The binder covered a patch on a MaoC family dehydratase from Hyphomicrobiales, where nonpolar side chains on several strands lay between a loop containing proline and glycine and another loop flanked by arginines.

Target sequence: MSLDKFLALGTTITLGSHTFEPEEIKDFARKYDPQAFHVDEVAAEKSVFGRLCASGWHTASMWMRYNLKKREDMGARPWDGPGARPEFGPSPGFTDLKWLRPVFAGDTITFTRTALSHRAMNTRPGWRVLTIRCEAHNQDGAPVLTFDSAVLLKAG

Starting minibinder, 92 residues: DLERIRELAPEVKALIEGGASTPAELQELAEAAAEFSQLVLRNIDDDAAIELFMDAVETWRAHAGRLSRRANRILFVALGGTPEDADFDDDN

Structure prediction before any mutation:
């Protein structure tokens, strides 16, 4: 198995789907983003959103949760490629974060990842910089979240 | 951007190595680390930027056991540490 195949380079892969229930939306928001339209259905009805909706940070955190679960599943598979098994390292974060549509209570969101490119570091042998496109779509196929991320990858 | 990254890297490292504990030091750490990581992201094609980022991560890992929970939380957010969120919910 090549590194490109291990990463599914250029191919969008599905990480999983999650249905955002009203009480979980409120529970997350009470802790991390307690705006009225994320915690109270009546306030949400009066807001520009019109319905209870999840914090954008809730949606982004769920993307990461499904991504990490996918990494665990990949790590459980036998490695028959050259050298040591690839290992994901630290990330300096993400760019171009956009919450494109509200995630309303009851919505089912599908999370995806696309490995866009990776390059060797000249200054640190065995390390690569991987860039990925991170997305989420609602049950109608409309995008709700997009961002790009960089991850250091030990491969070699 | 690279000049600014080179200015910030030693500042972040010095705050980590010094054990950033006062409110002023924690504020300085939060501001410097956030700007640092965002600039590295904008310069992901530059190995010099990435080396400075990795060096800061390695410095943090070497000192994490001596840092306060607040300092480790700031660095976890900025430098992409592994999730250990249960420790940050315990206020004691």
């Amino acid at each position: 198995m090549s590194l490109d195949k291990f990463l599914a380079l250029g191919t969008t892969i599905t990480l999983g789907s999650h249905t955002f229930e009203p009480e979980e939306i409120k529970d997350f928001a009470r802790k991390y983003d307690p705006q009225a339209f994320h915690v109270d259905e009546v306030a949400a009805e009066k807001s520009v959103f019109g319905r209870l909706c999840a914090s954008g940070w809730h949606t982004a955190s769920m993307w990461m949760r499904y991504n990490l679960k996918k990494r665990e599943d990949m790590g459980a598979r036998p490695w028959d490629g050259p050298g040591a098994r690839p290992e994901f390292g630290p990330s300096p974060g993400f760019t171009d974060l956009k919450w494109l549509r509200p995630v309303f209570a009851g919505d089912t969101i599908t999370f995806t990842r696309t490995a866009l490119s990776h390059r060797a570091m000249n200054t640190r042998p065995g390390w690569r910089v991987l860039t990925i496109r991170c997305e989420a779509h609602n049950q109608d196929g409309a995008p709700v979240l997009t961002f790009d991320s960089a991850v250091l990858l030990k491969a070699g | 951007d690279l000049e600014r990254i080179r200015e910030l890297a030693p500042e972040v490292k010095a705050l980590i190595e010094g054990g950033a504990s006062t409110p002023a030091e924690l504020q300085e750490l939060a501001e410097a680390a956030a700007e640092f990581s965002q600039l590295v992201l904008r310069n992901i094609d530059d190995d010099a930027a990435i080396e400075l980022f990795m060096d800061a991560v390695e410095t943090w890992r070497a000192h994490a056991g001596r840092l306060s929970r607040r300092a480790n939380r700031i660095l976890f957010v900025a430098l992409g540490g592994t999730p250990e969120d249960a420790d940050f919910d315990d206020d004691n």

All structures and binding effects were computed rather than measured, and could be mistaken. Each variant combined several replacements in the current lead, the best binder up to that point.

## Variant 1

With glutamate 51 to glutamine and glutamate 58 to methionine, the binder was predicted to bind far more weakly than the start. Both glutamates, on helix 3, had formed salt bridges with target Arg124. No reliable pose emerged, plausibly because neither new side chain could offset that positive charge.

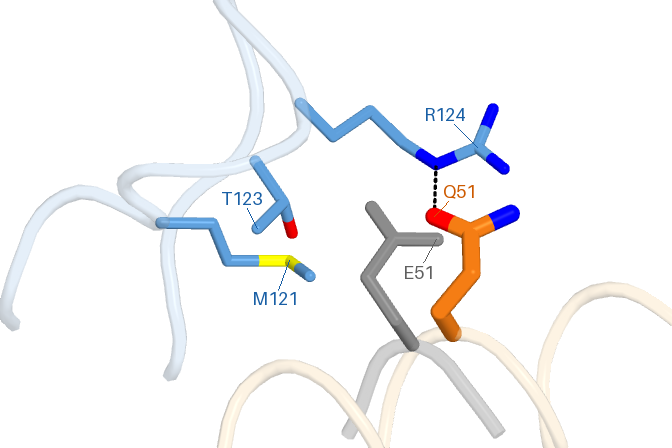
Glutamate 51 to glutamine near target Thr123 and Arg124, with the old side chain gray, the new orange and target residues blue. Each close-up shows one of several predicted models, with close polar atoms joined by dashes; the description keeps to bonds found in a majority of the models.

## Variant 2

For methionine 54 to phenylalanine with alanine 64 to arginine, predicted binding was better, and this became the current lead. On helix 3, Phe54 kept target Arg124, Trp127 and Leu152 as neighbors and exchanged Pro90 for Met121. Its rigid ring may have filled this site better than flexible methionine. Binder Arg64 made no lasting contact, although its contribution could not be excluded.

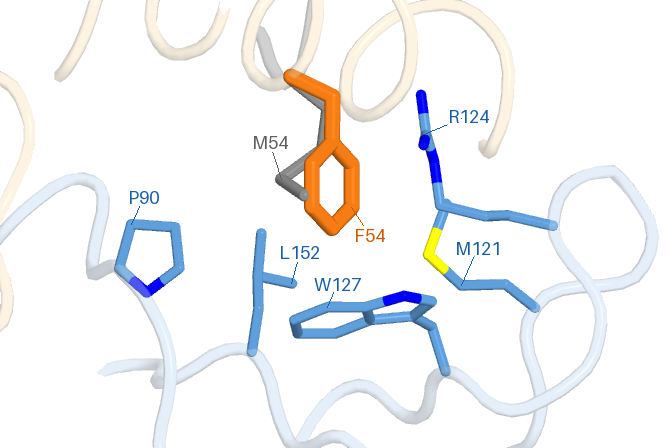
Methionine 54 to phenylalanine among target Met121, Arg124, Trp127 and Leu152.

## Variant 3

Glutamate 7 to alanine with leucine 41 to valine had essentially no expected effect on affinity, so neither was kept. Position 7 lay outside the interface. On helix 2, the shorter Val41 lost target Ala150 but still covered Pro92 through Thr95, which apparently sufficed.

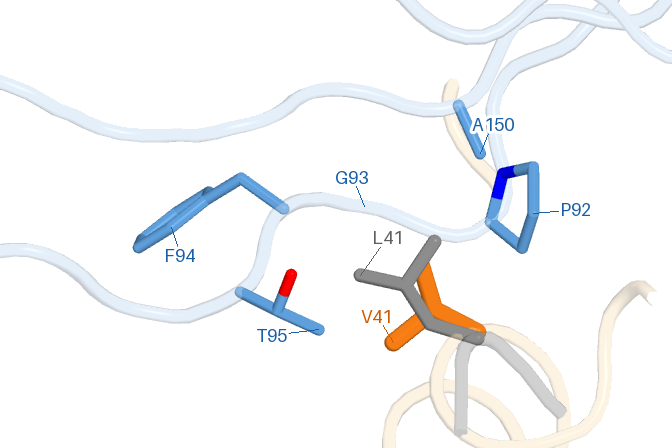
Leucine 41 to valine beside target Pro92 through Thr95 and Ala150.

## Variant 4

When leucine 41 to glutamine, phenylalanine 54 to leucine, arginine 61 to serine and alanine 78 to serine were introduced, the modelled complex was weaker. Gln41 lost target Ala150, Leu54 kept its partners, and the serines were peripheral. A polar amide at 41 and a smaller side chain at 54 may both have packed less well.

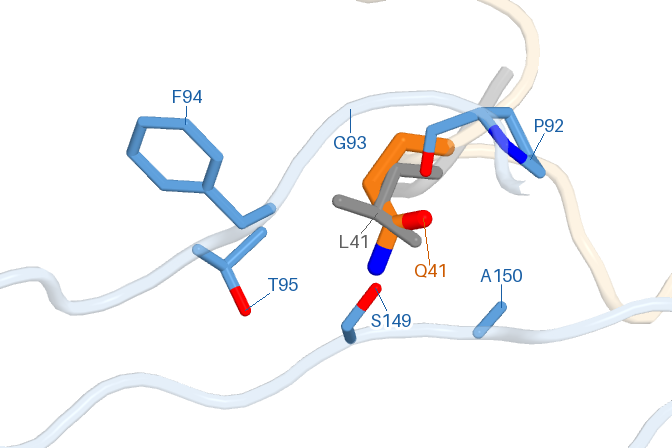
Leucine 41 to glutamine near target Pro92, Phe94 and Ala150.

## Variant 5

Following serine 37 to phenylalanine and aspartate 47 to histidine, the complex was predicted to be less stable. Asp47, on helix 3, had paired with target Arg119 and hydrogen-bonded to the Asn122 backbone. Histidine, lacking the negative charge, engaged only target Thr123. The pose shifted, and binder Phe37 merely grazed target Pro92.

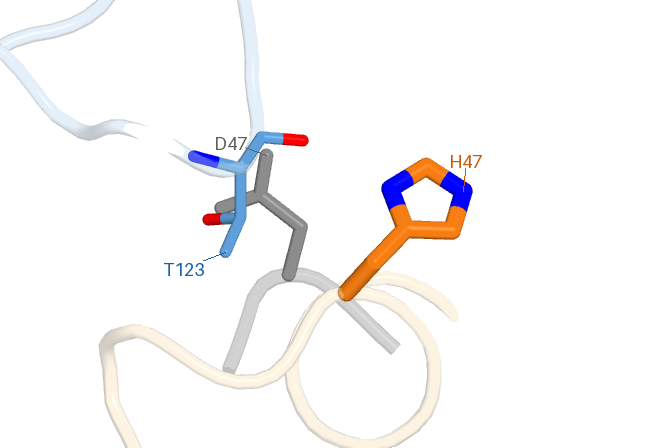
Aspartate 47 to histidine beside target Thr123, with the old binder laid onto the new pose.

## Variant 6

If isoleucine 50 to histidine and glutamate 51 to aspartate were introduced, binding was expected to weaken sharply. Ile50 had rested against target Met121, Val129 and Leu152, while Glu51 held Thr123 and Arg124. The variant could not be placed confidently; polar histidine probably suited that greasy patch poorly.

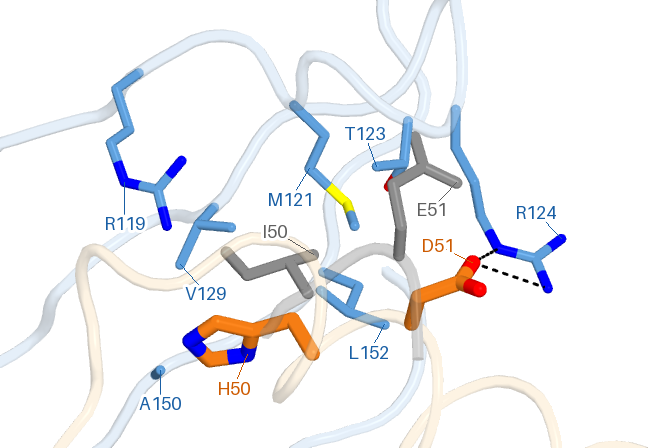
Isoleucine 50 to histidine and glutamate 51 to aspartate near target Met121, Arg124 and Val129.

## Variant 7

With alanine 9 to leucine and alanine 78 to leucine, the binder was predicted to bind more strongly than the current lead, and replaced it. Position 9 stayed off the interface, and position 78, on helix 4, still only brushed target Ser91 and Pro92. The contacts did not explain the gain.

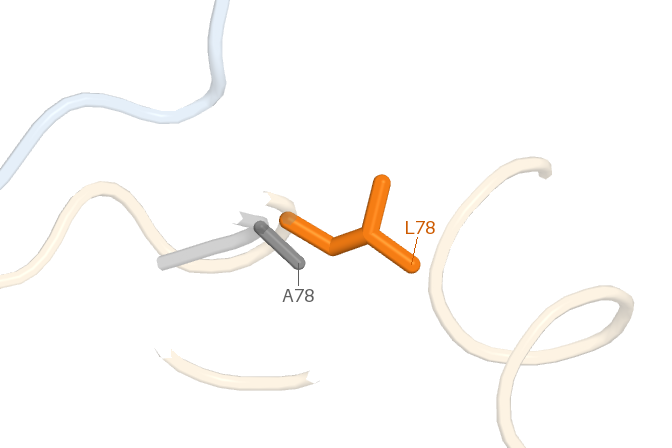
Alanine 78 to leucine, with no target residue close enough to draw.

## Variant 8

For isoleucine 50 to valine, phenylalanine 53 to glutamate and glycine 81 to asparagine, modelled binding was better, and all three were carried forward. Val50 met target Val129 as well as Met121 and Leu152, whereas Glu53 retained only Pro92 from the ring's wider footprint. Loop residue Asn81 gained a backbone hydrogen bond to target Arg71, and binder Leu78 gained one to target Gly93. These additions may have outweighed the lost aromatic packing.

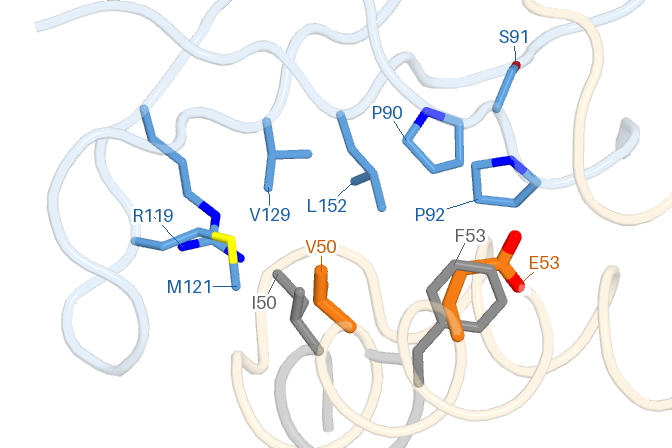
Isoleucine 50 to valine and phenylalanine 53 to glutamate near target Pro92, Val129 and Leu152.

## Variant 9

The predicted effect of phenylalanine 54 to isoleucine with valine 77 to isoleucine was strongly detrimental. Ile54 lost target Met121 and Trp127. On helix 4, Ile77 reached beyond target Met64 to Trp57, Ser61 and Phe94, but this apparently could not make up for the missing ring.

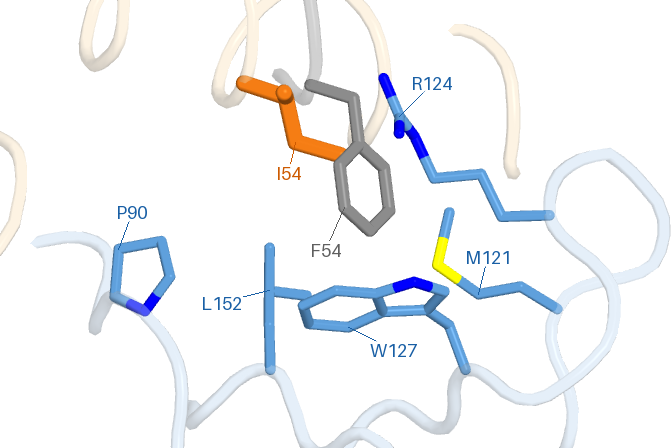
Phenylalanine 54 to isoleucine among target Met121, Trp127 and Leu152.

## Variant 10

When arginine 42 to alanine, glutamate 51 to aspartate, arginine 73 to lysine and asparagine 81 to glycine were introduced, the computed complex was weaker. Asp51 preserved the bonds to target Thr123 and Arg124, though with less packing, and Ala42 lost a faint contact with Thr95. Lys73 and Gly81 gave up hydrogen bonds to target Tyr32 and Arg71, respectively, a likely cost.

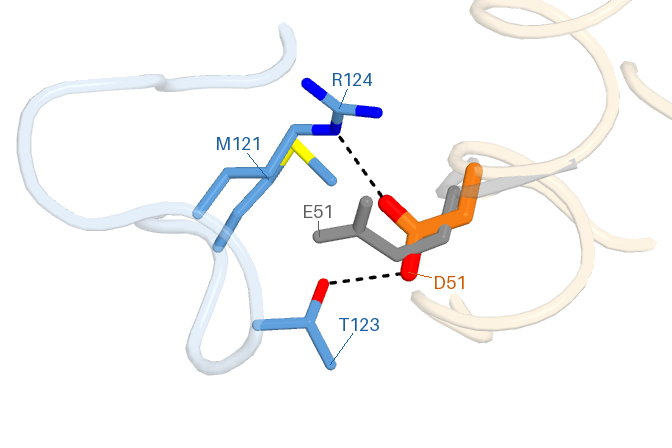
Glutamate 51 to aspartate beside target Thr123 and Arg124.

## Variant 11

Following isoleucine 44 to leucine, aspartate 46 to methionine, valine 50 to histidine and leucine 78 to tyrosine, the predicted complex was far less stable, with no dependable pose. Histidine again occupied a position that had faced nonpolar target side chains. Ile44's packing against target Val129 and Ala150, or Leu78's backbone bond to Gly93, could also have suffered.

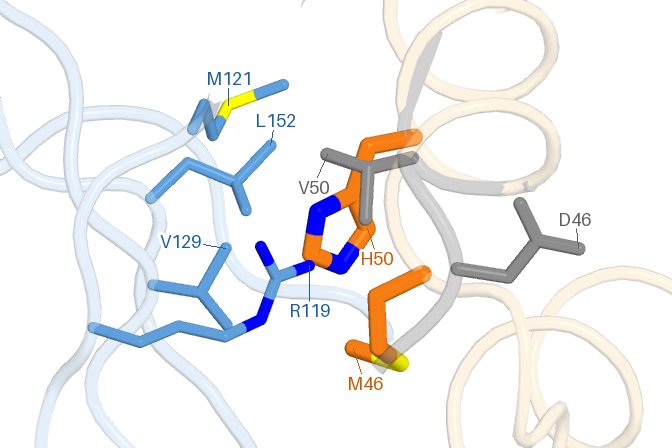
Valine 50 to histidine and aspartate 46 to methionine, laid onto the earlier pose near target Arg119 and Val129.

## Variant 12

If aspartate 45 to tryptophan and phenylalanine 88 to serine were introduced, binding was expected to fall steeply. Both were loop positions: Asp45 had skimmed target Arg119, and Phe88 had leaned on target Ser61. Without a trustworthy pose, the cause remained unclear.

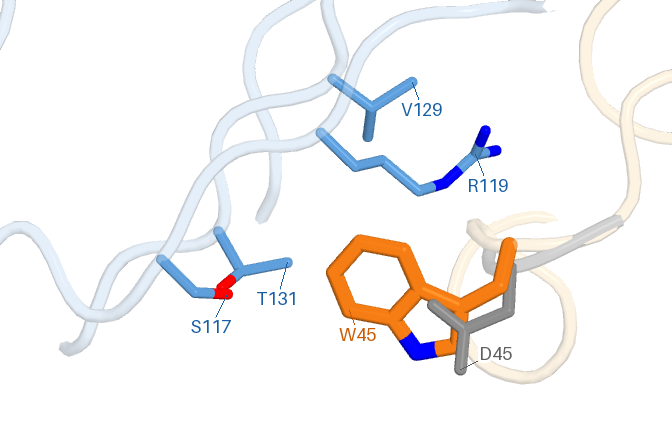
Aspartate 45 to tryptophan, laid onto the earlier pose near target Arg119 and Thr131.

## Variant 13

With leucine 41 to tyrosine and valine 50 to tryptophan, the binder was predicted to bind much more weakly than the current lead. Trp50 additionally reached target Pro92 and Ala150, but Tyr41 lost Phe94, and binder Ile44 and Leu78 lost their hold on target Val129 and Gly93. The large rings may have crowded an already close fit.

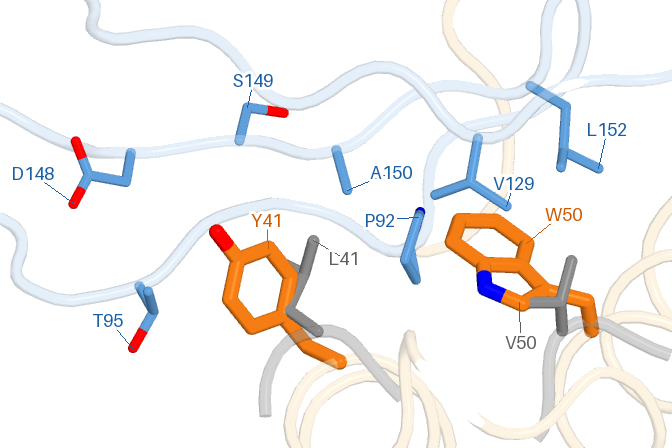
Leucine 41 to tyrosine and valine 50 to tryptophan near target Pro92, Val129 and Ala150.

## Variant 14

For the variant taking glutamate 51, phenylalanine 54 and arginine 73 each to tyrosine, computed binding was far worse, and the pose was uncertain. The charge that had paired with target Arg124 was gone, as was the arginine bonded to target Tyr32. A hydroxyl at 54 may also have been awkward to bury.

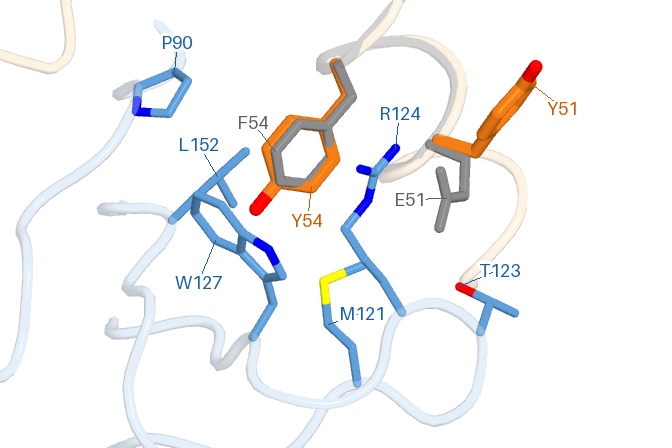
Phenylalanine 54 and glutamate 51 to tyrosine, laid onto the earlier pose near target Arg124 and Trp127.

## Variant 15

The expected effect on affinity of glutamine 38 to leucine with isoleucine 44 to phenylalanine was severely detrimental. Gln38 had scarcely met target Phe94, but Ile44 had nestled against Val129 and Ala150 while its backbone bonded to Arg119. A ring might have dislodged this loop anchor, though no reliable pose was available to show it.

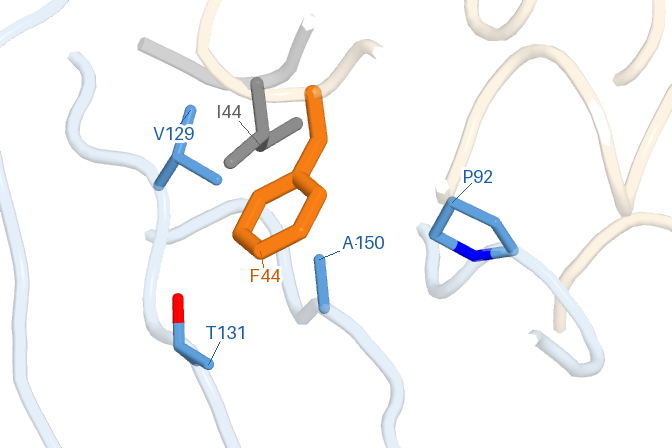
Isoleucine 44 to phenylalanine near target Val129 and Ala150.

## Variant 16

When glutamate 17 to arginine, glutamate 58 to aspartate, leucine 79 to valine and alanine 86 to lysine were introduced, the modelled complex was tighter, giving a new current lead. Positions 17, 58 and 79 made little or no contact. Loop residue Lys86 formed a salt bridge with target Glu72, while binder Asn81 gained packing against target Met64 and a backbone bond with Ser91. Together these suggested a better-secured tail.

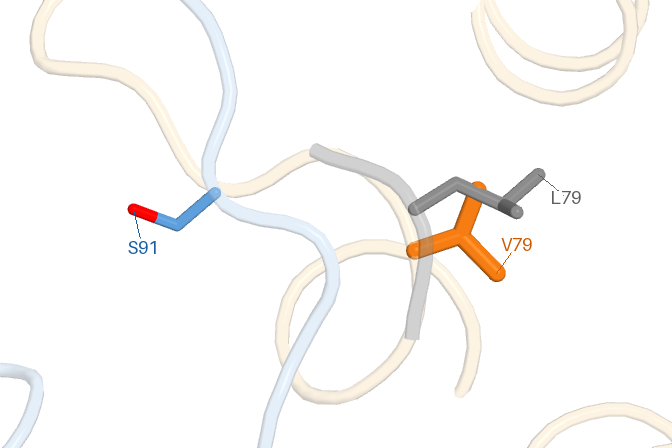
Leucine 79 to valine beside target Ser91.

## Variant 17

Following aspartate 45 to glutamate, phenylalanine 54 to leucine, proline 83 to aspartate and aspartate 89 to asparagine, the complex was predicted to be much less stable. Glu45 gained a salt bridge with target Arg119, but Leu54 lost Met121 and Trp127. In the tail, Asp83 hardly met target Leu68 and Arg71, and Asn89 lost the salt bridge with Arg65. These losses probably added up.

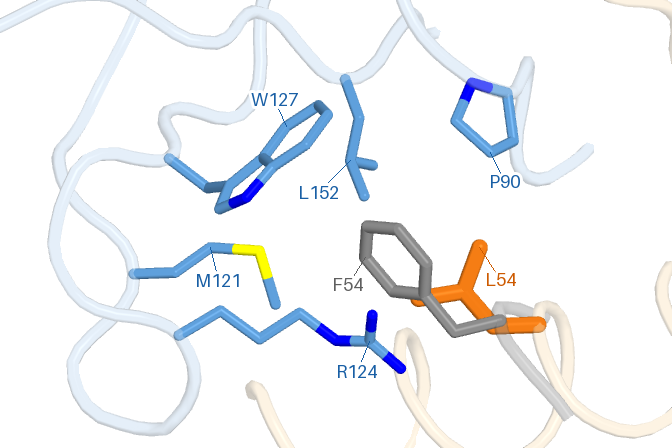
Phenylalanine 54 to leucine among target Pro90, Met121 and Trp127.

## Variant 18

If serine 37 to glycine and glycine 80 to leucine were introduced, binding was expected to weaken. Glycine lacked the hydroxyl that had bonded to the target backbone at Pro92 and Phe94. Leu80 only grazed target Ser91, and neighboring Asn81 lost its backbone bond there, perhaps because leucine restricted the turn out of helix 4.

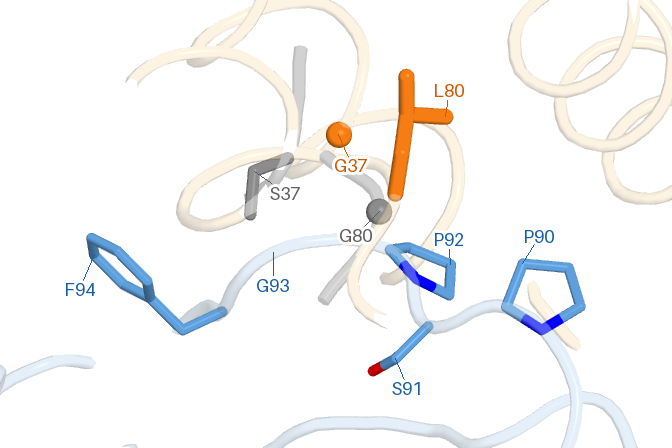
Serine 37 to glycine and glycine 80 to leucine along target Pro90 through Phe94.

## The resulting design

The best design was variant 16, which also inherited the replacements of variants 2, 7 and 8. It was predicted to bind far better than the start, with a confidently modelled interface.

Final sequence: DLERIRELLPEVKALIRGGASTPAELQELAEAAAEFSQLVLRNIDDDAAVELEFDAVDTWRAHRGRLSRRANRILFVLVGNTPEDKDFDDDN

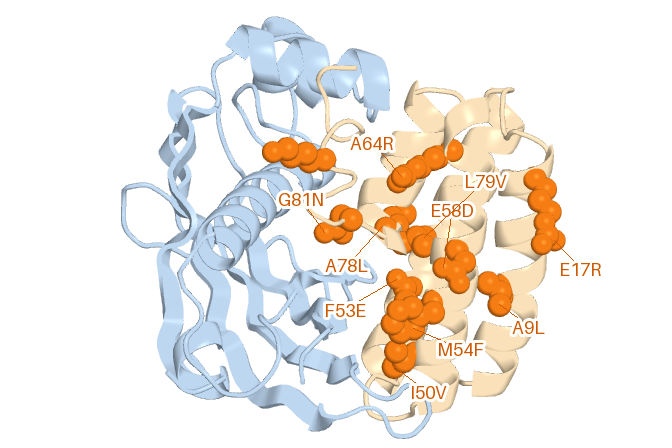
The final complex, with the target pale blue, the binder pale orange and side chains that differ from the start as orange spheres.

Because no replacement was tested alone, each preference remained an inference. The predictions favored a nonpolar center: leucine or valine at binder position 41 over target Pro92 through Thr95, Ile44 and a compact aliphatic residue at 50 against target Val129, and Phe54 among target Met121, Trp127 and Leu152.

Around that center, they favored complementary charges, with binder Asp47, Glu51, Lys86 and Asp89 facing target Arg119, Arg124, Glu72 and Arg65, respectively, and hydrogen bonds from binder Ser37 and Asn81 to the target backbone. They argued against bulky rings at 41, 44 and 50, histidine at 50, aliphatic residues or tyrosine in place of Phe54, and removing the negative charge at 47 or 51.